# Tuning a minibinder against a Lacticaseibacillus glycosyltransferase

The target is a group 2 family glycosyltransferase from Lacticaseibacillus, or possibly one domain of it.

Target sequence: MAETPLITVVVPTYNLGHYFDDSLASIQAQTYANYEVYLIDDASTDGTAKRVDAAASDERYHVIHFDTHRGVSVARNYGLDRAKGEFVTFVDGDDQLEPDFLSTIADGIAQGPADVITVGYNWGRWFESARAHGNGWQRVSKRAMFDAVRARGDAIGGYVWNKAFRVALLRENKIRYDESLALAEDLLFTTEAVVASDNFWFNPAVMYQKINRPGSTIHSATGEMRRTEQQVRRHMDELGRGL

Starting binder: ELTAAQESRLMHLVNKAARAEAAAERGITEDDVPGEDLLNQLMIEYMEAAADPKERVREIIRENPEMREIVQ

Predicted starting complex, target first:
Amino acid sequence: MAETPLITVVVPTYNLGHYFDDSLASIQAQTYANYEVYLIDDASTDGTAKRVDAAASDERYHVIHFDTHRGVSVARNYGLDRAKGEFVTFVDGDDQLEPDFLSTIADGIAQGPADVITVGYNWGRWFESARAHGNGWQRVSKRAMFDAVRARGDAIGGYVWNKAFRVALLRENKIRYDESLALAEDLLFTTEAVVASDNFWFNPAVMYQKINRPGSTIHSATGEMRRTEQQVRRHMDELGRGL
Amino acid sequence: ELTAAQESRLMHLVNKAARAEAAAERGITEDDVPGEDLLNQLMIEYMEAAADPKERVREIIRENPEMREIVQ
């Protein structure tokens, strides 16, 4: 069943500089055509808002500017609430997509009943992907999916940006990003989606490129952040009880 | 010549080792780092500080029997 389902792409952005230009170009270069984009500028102060406006000439692109900085979860929920696609994906506005990212998601949707589609990703430039032959799709059990989401750095992982979620499933189960979380909001969202889902497809082909933005990150680690992640992980374990 | 699945597995294993090394350099474990984004940023900074990150990848692979089996 080679259908062309509408895919919604939700792109939160905040003070991304030139990284946004490259990210937008990678979305515009998709070989799959039947998509809509919510570009959500979270009150940027560095010129990103103007860069986001440049996309508005394409009818598929919906540009939104918040009046104040409200956080990534508010931005993602804003796009999710307005998604018209059969599936939604959440792409960070400073990362880059391979040209076949959306077409690979659509191909995953066509494998059979599907609730969550996962594709491969890459963290750095020290590793190059090979060209694969044949169908790389694997059906993943709910238990295996839950374990893979929970495991830090897994090929599937608890990330939202390498996944597409069936919109009807999210809405029927009232699954949204927890806007009160400063950390691990994506992990909780993904876990809730997995627990509510039955049909998982994974293609390990690298379709999403995580882009390193230089900076000092470890000095910002706090005890509060550790406690927040621990609370989220305990909640995940409760959600997975009985799987 | 690796399949996409083998290469994904190899990349995952290499990055897991690199994350552990990055944490160890700071005297901590991966579990001590709050959030996957911060952990992966630590890994990237560690790998990019190497004089030759691609050679560091080869060394990591040579040090790990499972990775060596994949690339055989």

All structures and binding effects described here are computed, and it would take experiments to confirm them.

## Round 1: D32E

Swapping D32E in the binder leaves predicted binding essentially unchanged. This loop residue only grazes target R226, whether it is aspartate or glutamate. Binder E48 picks up a contact with target W126, but the extra methylene itself finds nothing new. The starting design remains the running best.

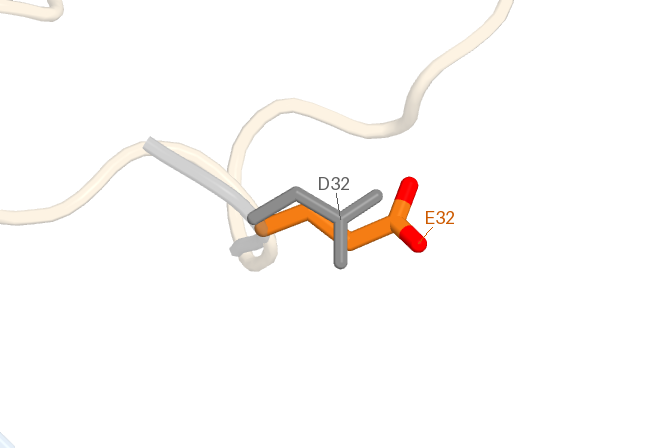
D32E, with the old side chain in gray and the new in orange; target residues, blue in close-ups, are too distant to be drawn here. Only one of the repeated predictions is pictured each time, with dashes for its possible hydrogen bonds; the discussion ignores those that don't recur across predictions.

## Round 2: L38A and P53Q

With L38A and P53Q, computed binding goes down sharply. Binder L38, on helix 2, rests against target T217, I218 and A221, while P53, on helix 3, just brushes target W126. The variant cannot be placed reliably, so its contacts are unknown. Trimming leucine to alanine probably removes useful hydrophobic packing, although losing the proline could also alter helix 3. Neither swap is kept.

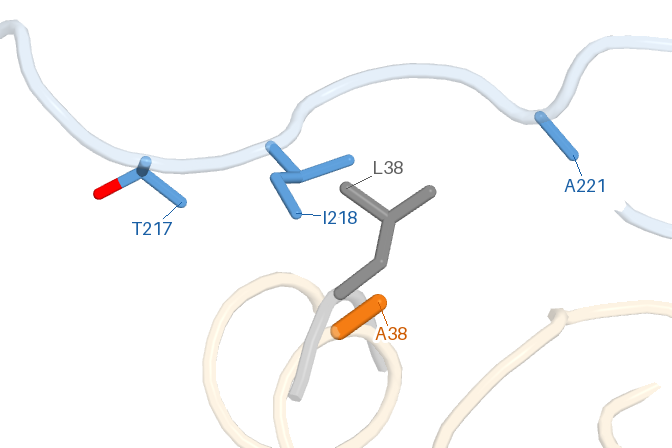
L38A beside target T217, I218 and A221.

## Round 3: L2I and L42F

The modelled interface holds about level with L2I and L42F. In the binder's opening loop, L2 has no lasting partner, and isoleucine only skims target A132 and H133. On helix 2, phenylalanine gives up the faint contact of L42 with target I218, and elsewhere binder V57 comes off target F127. Both swapped positions look peripheral, and the running best stays as it is.

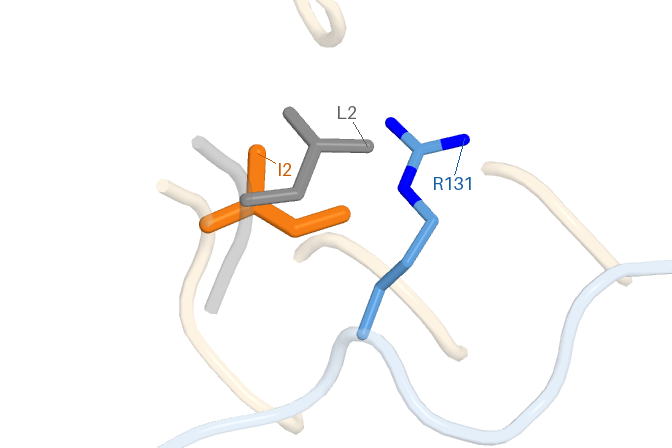
L2I with target R131 nearby.

## Round 4: R26E and L38K

Together, R26E and L38K are predicted to weaken binding greatly. Binder R26, on helix 1, and L38 both lean on target I218, and the variant has no dependable docked position. Lysine puts a charge on a largely nonpolar patch, while glutamate shortens residue 26 and reverses its charge. Both variants lacking L38 have fared badly, which suggests the leucine matters, but each carries a second swap. The pair is dropped.

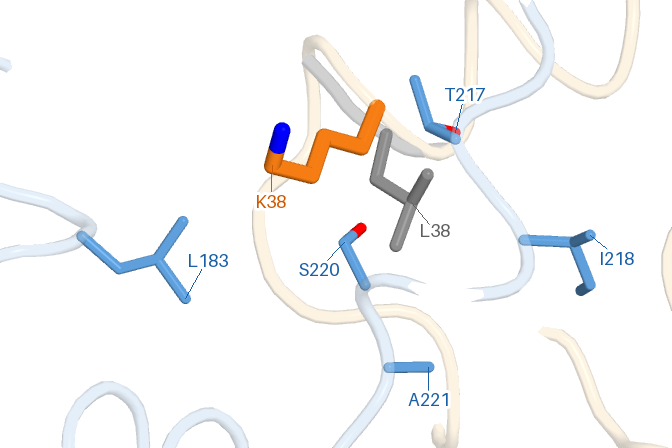
L38K among target L183, T217, I218, S220 and A221.

## Round 5: V33T and Q41L

After V33T and Q41L, predicted binding is far weaker. Binder V33, in the loop before helix 2, hydrogen-bonds through its backbone to target R152, and Q41 on that helix hydrogen-bonds to target N212. How the variant sits is uncertain. Threonine could in principle keep a backbone bond, whereas leucine has no polar group to replace the amide, so Q41L is a reasonable but unproven suspect. Neither goes forward.

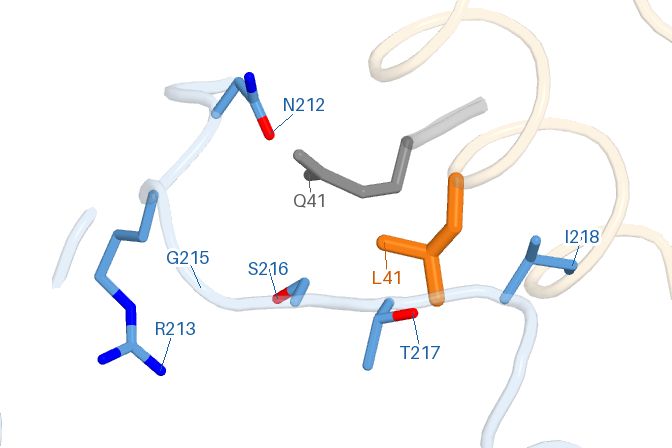
Q41L alongside target N212, R213, S216, T217 and I218.

## Round 6: L39I

L39I makes no appreciable difference to computed binding. Either isomer at this helix 2 position sits at the fringe of target R152, so moving the branch point seems to matter little. A new hydrogen bond from binder E7 to target S129 brings no net benefit, and the starting design is still the running best.

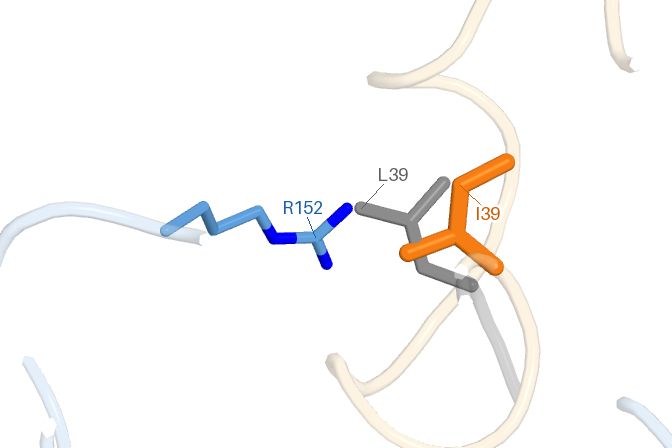
L39I next to target R152.

## Round 7: L10Y

With L10Y alone, the modelled interface deteriorates badly. Binder L10, on helix 1, lies against target F127. Tyrosine is larger, more rigid and tipped with a hydroxyl, so it may not fit beside that ring, though there is no trustworthy model of the complex to show why. The leucine stays.

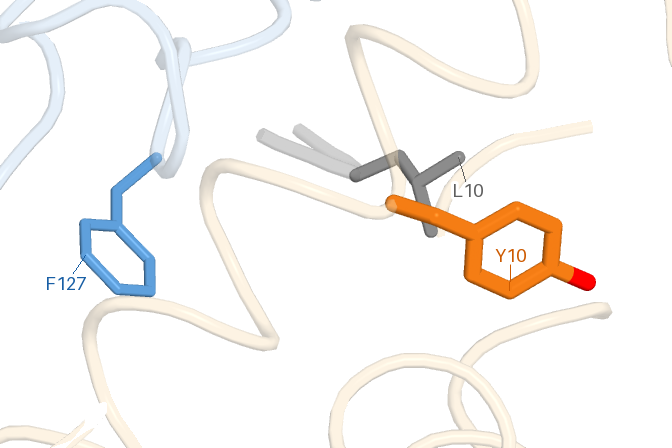
L10Y beside target F127.

## Round 8: E7W and G35L

Combining E7W with G35L sends computed binding steeply down. Binder E7, on helix 1, touches target S129 and A130 and hydrogen-bonds to the A130 backbone. In the binder's loop, the G35 backbone bonds to target R152 and E229. The variant settles into no convincing arrangement. A leucine side chain could obstruct the close approach that glycine allows, but the bulky tryptophan may contribute too. Both are discarded.

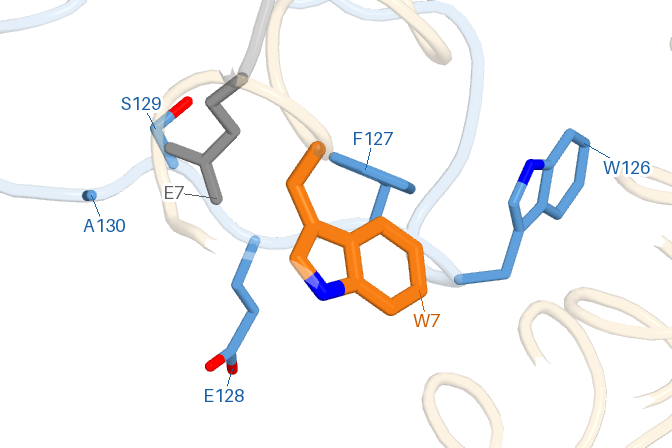
E7W, laid onto the earlier design's pose, near target F127, E128, S129 and A130.

## Round 9: H12L and L42Q

H12L with L42Q gives much weaker predicted binding. Binder H12, on helix 1, hydrogen-bonds to the backbone of target G153 and rests on D154, whereas binder L42 hardly reaches target I218. The variant's placement is too uncertain to read. Leucine cannot reproduce the histidine's polar interaction, making H12L the likelier cause, although the swaps are not separated. The running best is unchanged.

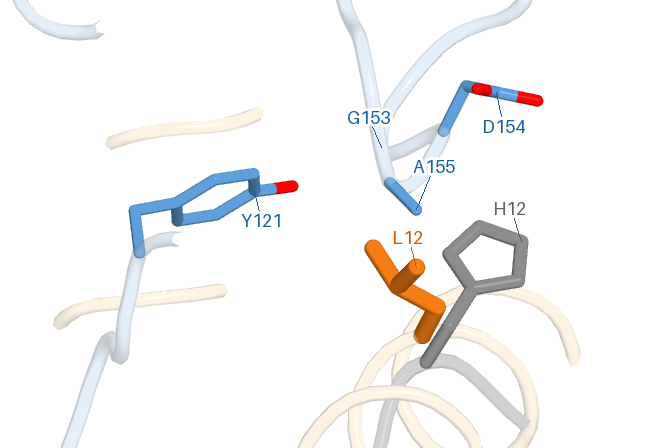
H12L, superimposed on the earlier design's pose, with target Y121, G153, D154 and A155.

## Round 10: E36D

With E36D, the modelled interface improves. Binder E36, on helix 2, contacts target R152 and Y159 and hydrogen-bonds to the tyrosine. Aspartate keeps that bond, forms a salt bridge with R152, bonds to the backbone of target G153 and touches target W123. The shorter side chain apparently positions the same charge better, enough to offset having target E229 close by.

Elsewhere, binder D37 meets target W123 and binder L42 meets target I218, while binder M43 leaves W123 and E48 loses its hydrogen bond to target N212. The E36D variant becomes the running best.

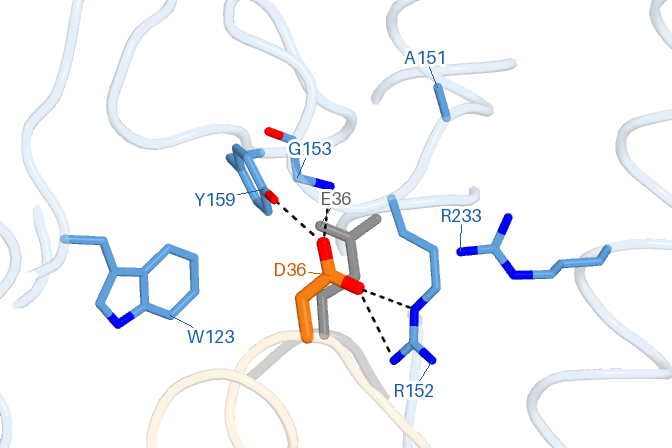
E36D surrounded by target W123, R152, G153, Y159 and R233.

## Round 11: I44V and V57L

I44V and V57L are predicted to weaken binding. Binder residue 44, on helix 2, still contacts target W126 and N212, and residue 57, on helix 3, still contacts W126. The unchanged partners do not explain the loss, though the fit around the tryptophan may be sensitive to side-chain shape. Neither swap is retained.

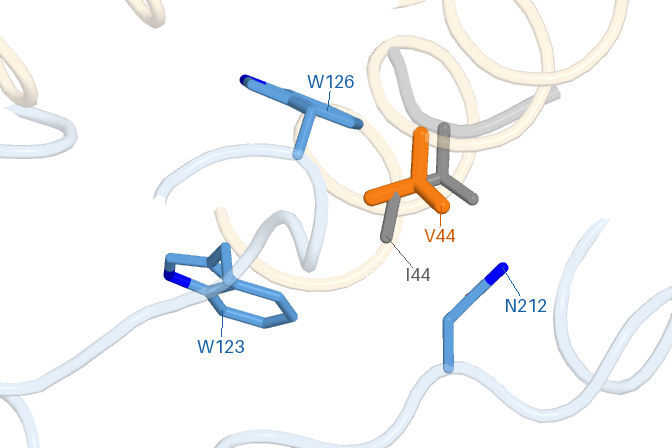
I44V near target W123, W126 and N212.

## Round 12: P34I and M47F

With P34I and M47F, computed binding goes down a long way. Binder P34 lies against target A221, M225 and R226, and isoleucine trades R226 for E229. Next door, binder G35 loses its backbone bonds to target R152 and E229, and D36 loses its salt bridge to R152. On helix 2, F47 contacts target W126 as the methionine does.

Binder D31 gains a salt bridge to R152, and binder M11 and N15 reach target W123, without making up the difference. Proline plausibly holds the loop in shape for its polar bonds, though an effect of M47F cannot be excluded. Both are set aside.

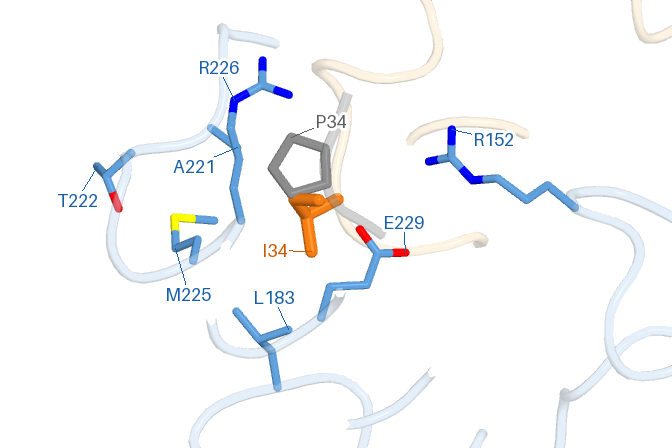
P34I facing target R152, A221, M225, R226 and E229.

## Round 13: S8N and M67L

S8N with M67L gives stronger predicted binding. In the running best, binder S8 on helix 1 makes only glancing contact with target A155 and P204. Asparagine reaches farther, settling against P204 and hydrogen-bonding to its backbone. Binder residue 67, on helix 4, has no persistent target contact before or after, so S8N is the more plausible source, although it is not tested alone. Both join the running best.

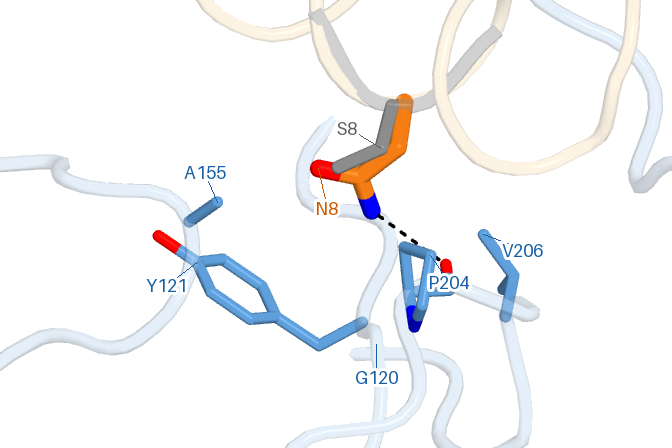
S8N near target Y121, A155, P204 and V206.

## Round 14: E7R and A23L

After E7R and A23L, computed binding goes up. By now binder E7 only brushes target E128 and A130, while arginine sits against A130. Removing a negative charge near E128 might help, although R7 forms no salt bridge. Binder residue 23, also on helix 1, has no steady partner in either form, but could act indirectly.

Binder L38 loses target A221, and binder E48 loses a salt bridge to target R125, so the contacts explain the gain only in part. Both swaps are carried forward.

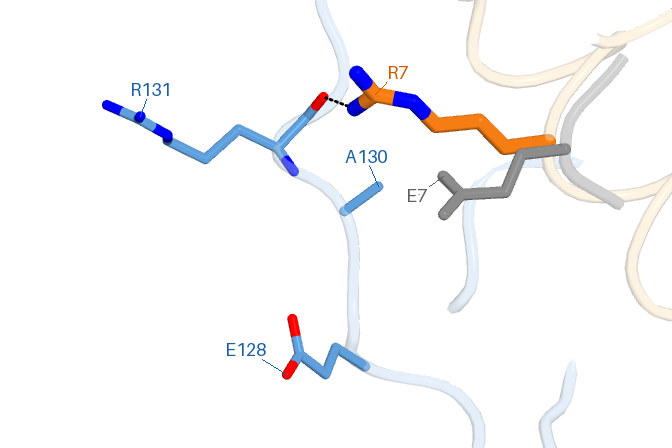
E7R beside target E128, A130 and R131.

## Round 15: M11W

M11W makes predicted binding far weaker. Binder M11, on helix 1, nestles against target N122 and F127. Tryptophan keeps those partners, adds target Y121 and W123, and hydrogen-bonds to N122, while binder E48 regains its salt bridge to target R125. These added contacts do not account for the result. Perhaps the rigid indole strains a site that flexible methionine fits comfortably. M11 is kept.

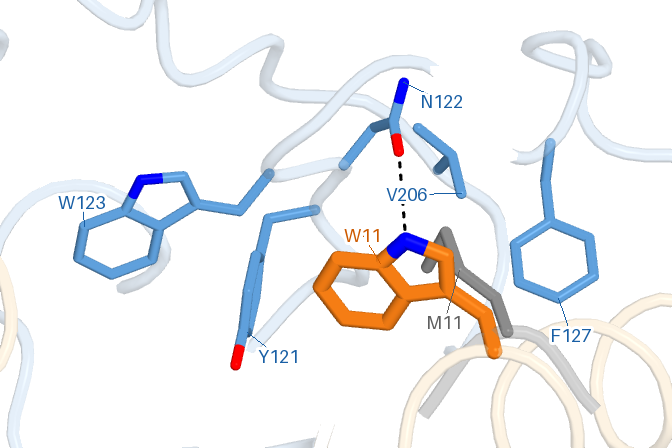
M11W among target Y121, N122, W123, F127 and V206.

## The resulting design

The best design overall comes from round 14 and carries E7R, S8N, A23L, E36D and M67L. Its predicted binding is far stronger than that of the starting binder, and its interface is modelled with confidence.

Final binder: ELTAAQRNRLMHLVNKAARAEALAERGITEDDVPGDDLLNQLMIEYMEAAADPKERVREIIRENPELREIVQ

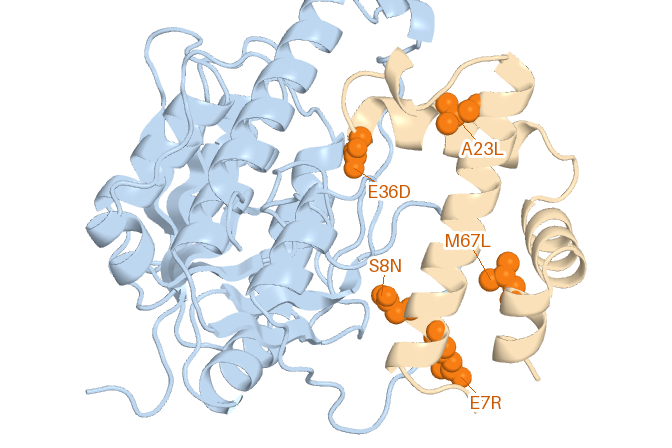
The final complex, with the target in pale blue, the binder in pale orange and the side chains changed from the start as orange spheres.

## What this target wants from a binder

The predictions favor a closely fitted polar network around target R152. The binder backbone at E30, V33 and G35 supplies hydrogen bonds, and a short acid at 36 pairs with R152 while bonding to target G153 and Y159. E36D is the only gain traced to a single swap. Proline at 34 and glycine at 35 look worth preserving, on the evidence of paired swaps.

On helix 1, the models favor polar side chains that reach the target backbone, with N8 bonding to target P204 and H12 to G153, and they accommodate arginine at 7. Near target F127 they prefer leucine at 10 and methionine at 11 to the larger aromatics tried. Binder M43, I44, M47, P53 and V57 provide a nonpolar surface for target W126, and L38 does the same around target I218.

The clearest things to avoid are tyrosine at 10 and tryptophan at 11. Paired swaps also argue for caution about shrinking or charging L38, making H12 or Q41 nonpolar, and reshaping the packing around target W126. In these predictions, a well-placed polar group tends to do more than added bulk at the interface.